Engineer: A leucine in a loop sits at the heart of this site on YtrA, an HTH-type transcriptional repressor from Pseudoalteromonas.

The target is: MSIDLIHAIYTINTQASSALYRQVMEQTKQGIRAGLLQPGQQLPSVRVMASSLQVNPMTISKAFSQLEQQGVLERRKGIGMLVAEQHNISNYSDALLTQRDQFLTLAKQQKLSDDAIITIVQDALSALSNRT

The starting 67-residue minibinder is: MSKVERKAAKMTAKEQIAALKKLLKKFRSLLDKKEKGKSVTAADLEKVSKTIRIILAEAQKKYKAAQ

Modelled complex:
Amino acid sequence: MSIDLIHAIYTINTQASSALYRQVMEQTKQGIRAGLLQPGQQLPSVRVMASSLQVNPMTISKAFSQLEQQGVLERRKGIGMLVAEQHNISNYSDALLTQRDQFLTLAKQQKLSDDAIITIVQDALSALSNRT
Amino acid sequence: MSKVERKAAKMTAKEQIAALKKLLKKFRSLLDKKEKGKSVTAADLEKVSKTIRIILAEAQKKYKAAQ
């Protein structure tokens, strides 16, 4: 990855309220969503990233470690950090995913099986399709 | 070869990087609007992402040729 491409994806704002490592994390995820960073693509090293963005290497190291924990990046021995082949970045809004999780929490509290949960959603979709 | 691909291939490396910066900024703006429930569709995002991927592919060719 070229230095110019790093600056196309990353714009660090030291005057913003968000921490620098969170900016790196968010901009990495947005680069993946937009298609600038593709599954299996190798990211620059912590040293190269820190030098290019003029930030403390610990900022990059923290961002990459947290992205690895989230399954967005994966470490491969002898190669470095790569975009995960099956990253967990959703194409759905955070609001929609929150409602999904709240629904599943309630369904599990009522001890519904997975099949019952699927049936509820299928019936709801059928009801929506039948309205004119 | 599409018109977008031909135009991207004629751009200098500097022009390609500048275009990618602008398109990513547009993608972020559209994504924010869609998440707030405004009139932005998945197709709007995909159109921008497709253009990004085309320009990126041409920029990567120039980077490899220069190594």

How do they meet?

Analyst: That leucine, target L36, lies against binder L20 and L24 in helix 2 and I52 and L56 in helix 3. All structures and outcomes here are computed rather than measured, so real binding may differ.

Engineer: Binder Y63, in helix 3, grazes target M1 and S2. Does Y63->I leave binding unchanged?

Analyst: Yes, predicted binding is about the same, and the baseline stays. Isoleucine makes no lasting contact, so the tyrosine's light touch probably contributes little.

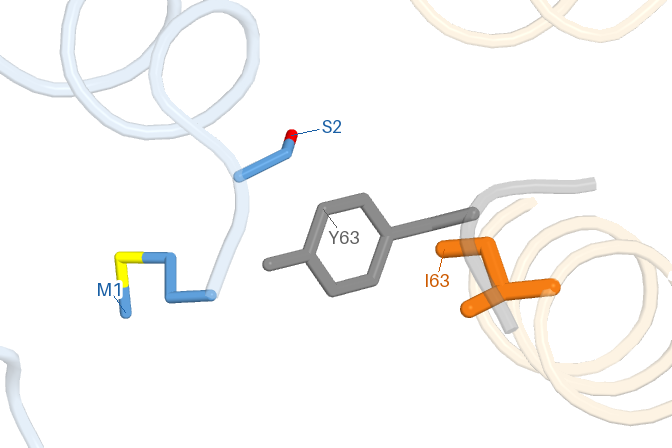
Y63->I beside target M1 and S2, with the old side chain gray, the new one orange and target residues blue. In every panel, a dashed line is a polar contact in that particular model; the discussion ignores those that don't recur across predictions.

Engineer: Binder E35, in helix 2, rests against target S93. Would E35->Q outcompete the baseline?

Analyst: Yes, it is predicted to, and it becomes the baseline. Glutamine hydrogen-bonds to the backbone of target N91. Its amide can donate a hydrogen bond where glutamate cannot, which may explain the gain.

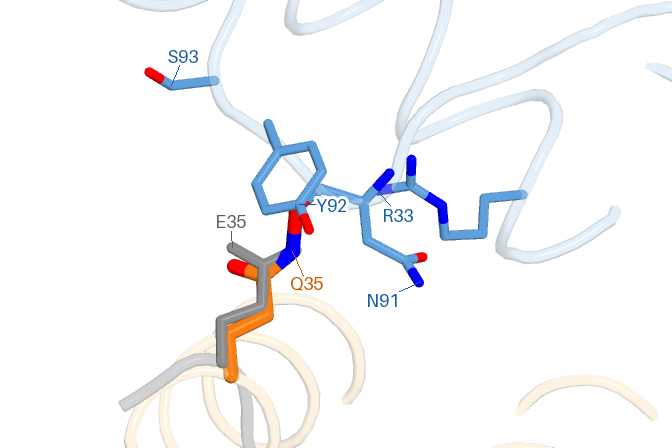
E35->Q with target R33, N91, Y92 and S93.

Engineer: Binder I17, in helix 2, sits against target D4 and L5. Is I17->N a good or bad idea for binding?

Analyst: Bad, as modelled binding drops. Asparagine holds no steady contact and the binder sits differently, suggesting that isoleucine's packing helps position it.

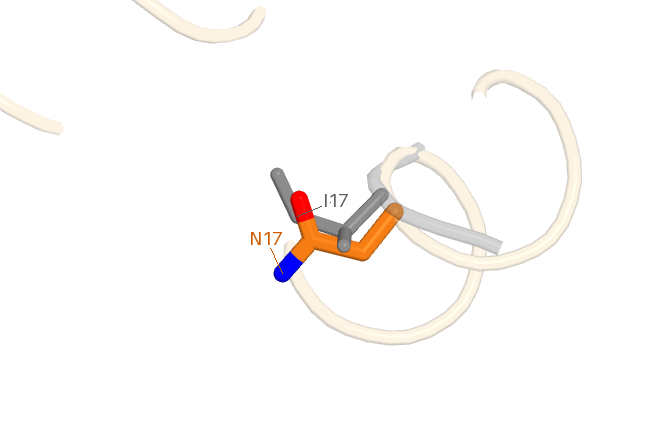
I17->N, with the old binder laid onto the new pose and no target residue close enough to draw.

Engineer: Binder I52 touches target L36. Does I52->Y sacrifice binding strength?

Analyst: Yes, predicted strength falls sharply. The binder can no longer be placed reliably, perhaps because the ring is too bulky for the space beside that leucine.

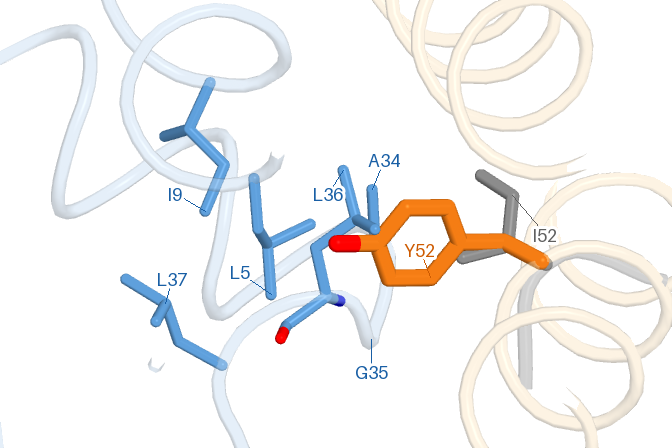
I52->Y overlaid on the earlier pose, with target L5, I9 and A34 through L37.

Engineer: Binder R53, in helix 3, only brushes target G35 and Q38. Assume R53->T is introduced. Is binding predicted to drop?

Analyst: Yes, steeply, and no dependable arrangement emerges. Arginine's faint contacts don't explain a loss that large.

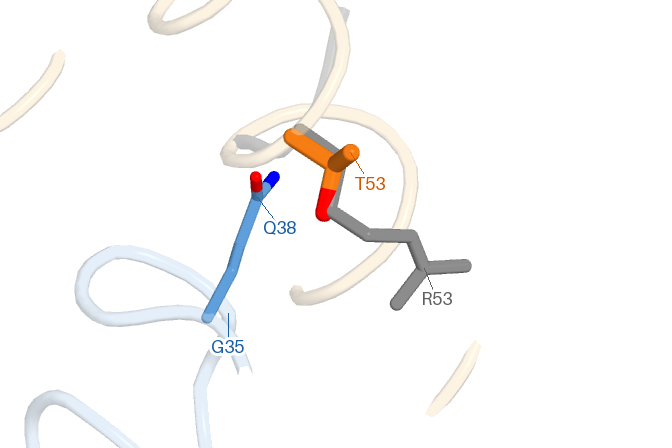
R53->T overlaid on the earlier pose, with target G35 and Q38.

Engineer: Binder F27, in helix 2, lies against target R33 and A34. Does F27->E leave binding unchanged?

Analyst: No, computed binding is far weaker, and the binder's position becomes uncertain. Glutamate might seem a partner for arginine, but this spot probably needs a broad nonpolar face over the alanine and the arginine's carbon chain.

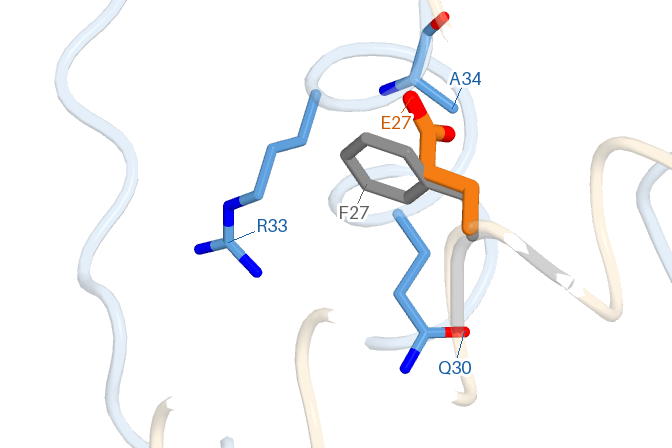
F27->E overlaid on the earlier pose, with target Q30, R33 and A34.

Engineer: Back at binder I52, against target L36, would I52->R outcompete the baseline?

Analyst: No, it is expected to lose by a wide margin, with no trustworthy placement. Since both tyrosine and arginine fail, the position seems to need something compact and nonpolar.

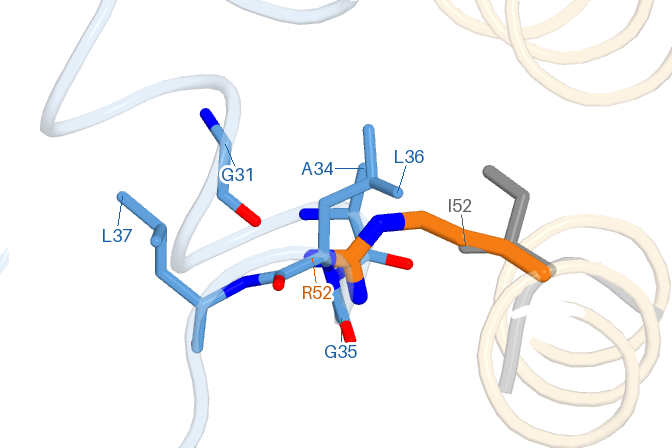
I52->R overlaid on the earlier pose, with target G31 and A34 through L37.

Engineer: At binder I17, against target D4 and L5, is I17->L a good or bad idea?

Analyst: Bad, as predicted binding drops heavily and no clear binding mode remains. Leucine is similarly greasy, so shape may matter: both it and asparagine lack isoleucine's branch next to the backbone.

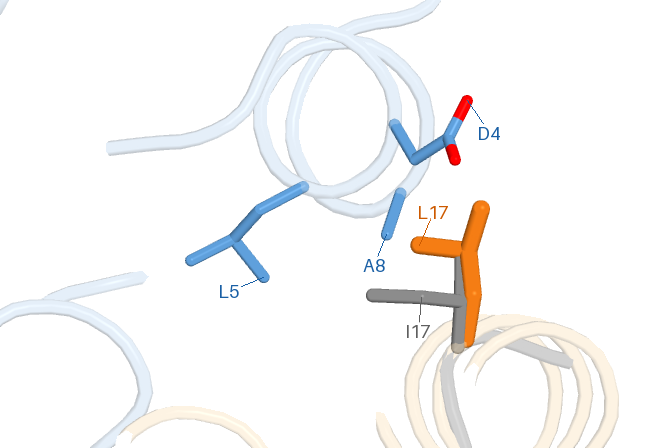
I17->L overlaid on the earlier pose, with target D4, L5 and A8.

Engineer: Binder L24 nestles against target I9 and L36. Does L24->N sacrifice binding strength?

Analyst: No, predicted strength improves greatly, and this design becomes the baseline. Asparagine still touches target L36 and hydrogen-bonds to the backbone of target A8, though binder L31 loses contact with target R33. The short amide probably satisfies a backbone group that leucine's side chain cannot.

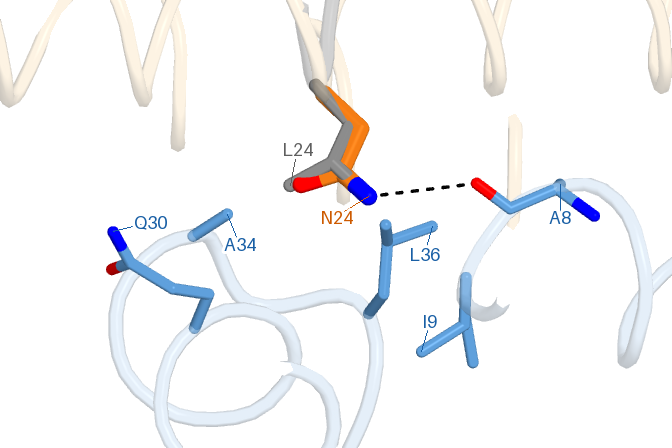
L24->N with target A8, I9, Q30, A34 and L36.

Engineer: Binder R53 still skims target G35 and Q38. With R53->N, is binding predicted to drop?

Analyst: Yes, severely, leaving the complex poorly defined. The contacts again offer no explanation. Asparagine and threonine both favor helices less than arginine does, so helix 3 may be destabilized.

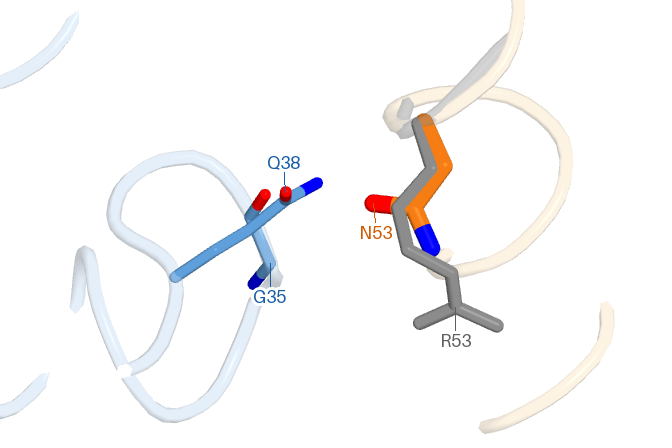
R53->N overlaid on the earlier pose, with target G35 and Q38.

Engineer: Binder F27 still covers target R33 and A34. Does F27->L leave binding unchanged?

Analyst: No, modelled binding falls a long way, with no reliable fit. Taken with glutamate, this suggests that being nonpolar is insufficient and that the ring's size or flatness matters.

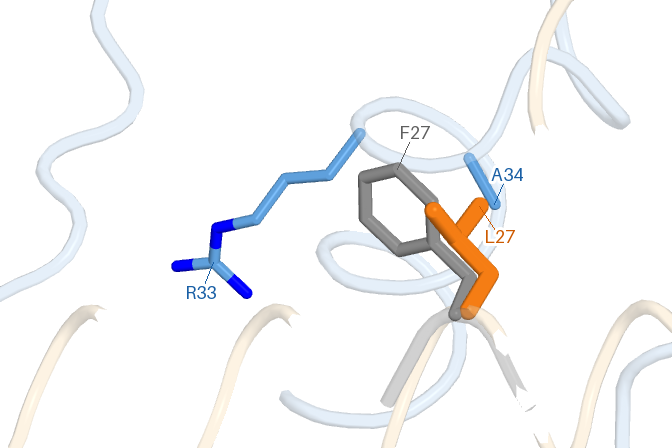
F27->L overlaid on the earlier pose, with target R33 and A34.

Engineer: Binder L31, in helix 2, now leans on target N91. Would L31->Y outcompete the baseline?

Analyst: Yes, it is expected to, and the change is kept. Tyrosine lies along target R33 and hydrogen-bonds to it. That apparently outweighs binder Q35 losing its hydrogen bond and packing with target N91.

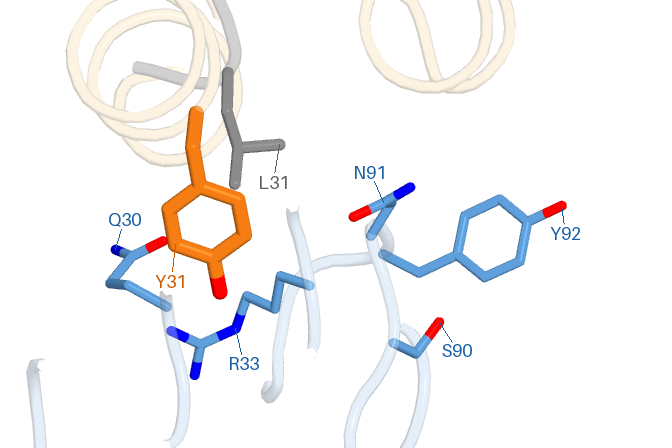
L31->Y with target Q30, R33, S90, N91 and Y92.

Engineer: Binder L45, in helix 3, contacts target N91. Is L45->I a good or bad idea?

Analyst: Neither, really. Predicted binding holds steady, so the baseline keeps leucine. Isoleucine has no stable contact, but binder Q35 regains its bond to the backbone of target N91, possibly compensating.

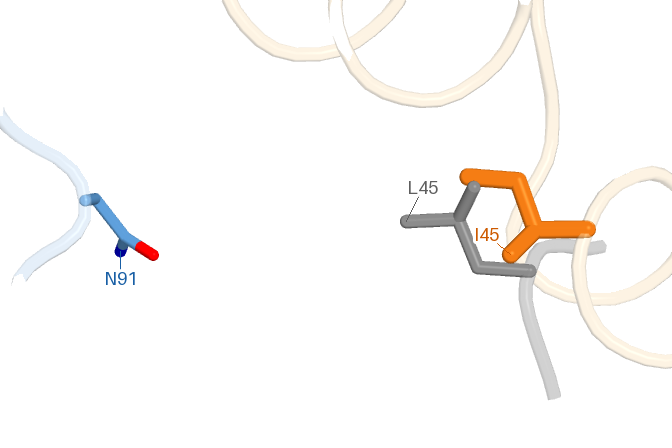
L45->I with target N91.

Engineer: Binder E46, in helix 3, just reaches target N91. Does E46->H sacrifice binding strength?

Analyst: Yes, computed strength declines. Histidine finds no steady partner on the target. So slight a lost contact hardly explains it, though charge or helix stability might.

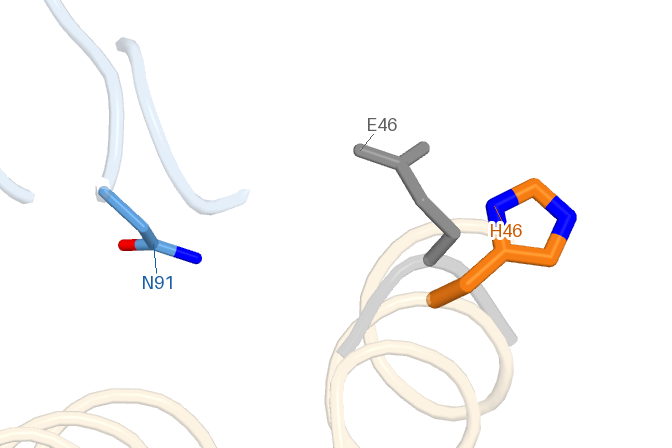
E46->H with target N91.

Engineer: Binder A59, in helix 3, has no consistent contact with the target. Assuming A59->Y, is binding predicted to drop?

Analyst: No, it is predicted to rise, giving a new baseline. Tyrosine hydrogen-bonds to target S2, probably spanning a gap that alanine is too short to cross.

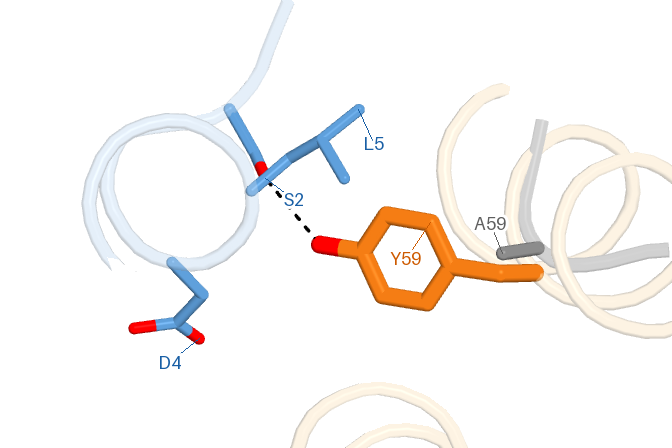
A59->Y with target S2, D4 and L5.

Engineer: Binder R28, in helix 2, rests on target Q30. Does R28->L leave binding unchanged?

Analyst: Yes, predicted binding stays about level, and the baseline keeps arginine. Leucine also rests on target Q30, while binder R53 settles against target G35. Packing seems to matter more than charge here.

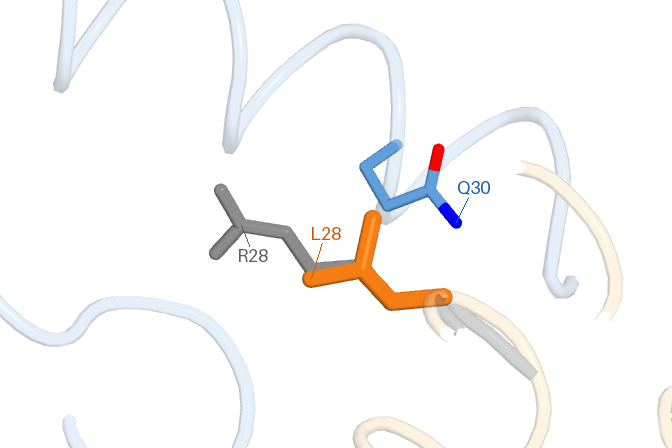
R28->L with target Q30, the old binder laid onto the new pose.

Engineer: Which design is best overall?

Analyst: The one carrying E35->Q, L24->N, L31->Y and A59->Y. It is predicted to bind far better than the start, with a confidently modelled interface.

Its sequence is: MSKVERKAAKMTAKEQIAALKKLNKKFRSLYDKKQKGKSVTAADLEKVSKTIRIILAEYQKKYKAAQ

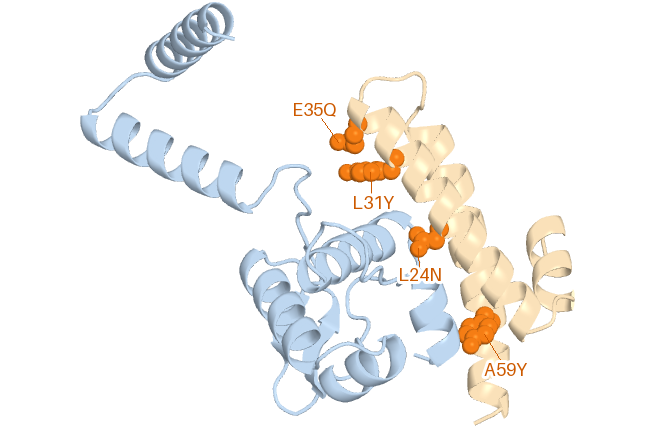
The whole final complex, with the target pale blue, the binder pale orange and side chains that differ from the start as orange spheres.

Engineer: So what does this target want from a binder?

Analyst: The predictions favor closely fitted nonpolar packing: binder L20, I52 and L56 around target L36, binder I17 against target D4 and L5, and the ring of binder F27 over target Q30, R33 and A34.

They also favor well-placed hydrogen bonds. Short polar side chains, binder N24 and S49, meet the target backbone at A8 and A34 respectively. Tyrosines reach farther, binder Y31 to target R33 and N91, and binder Y59 to target S2. Glutamine is favored over glutamate at binder position 35, although its hydrogen bond is absent from the final design.

Binder positions 28, 45 and 63 tolerate the aliphatic replacements tried. Elsewhere on the binder, the predictions favor keeping R53 and E46 despite their sparse contacts, and avoiding bulk or charge at 52, loss of the ring at 27, and even a swap as mild as leucine at 17.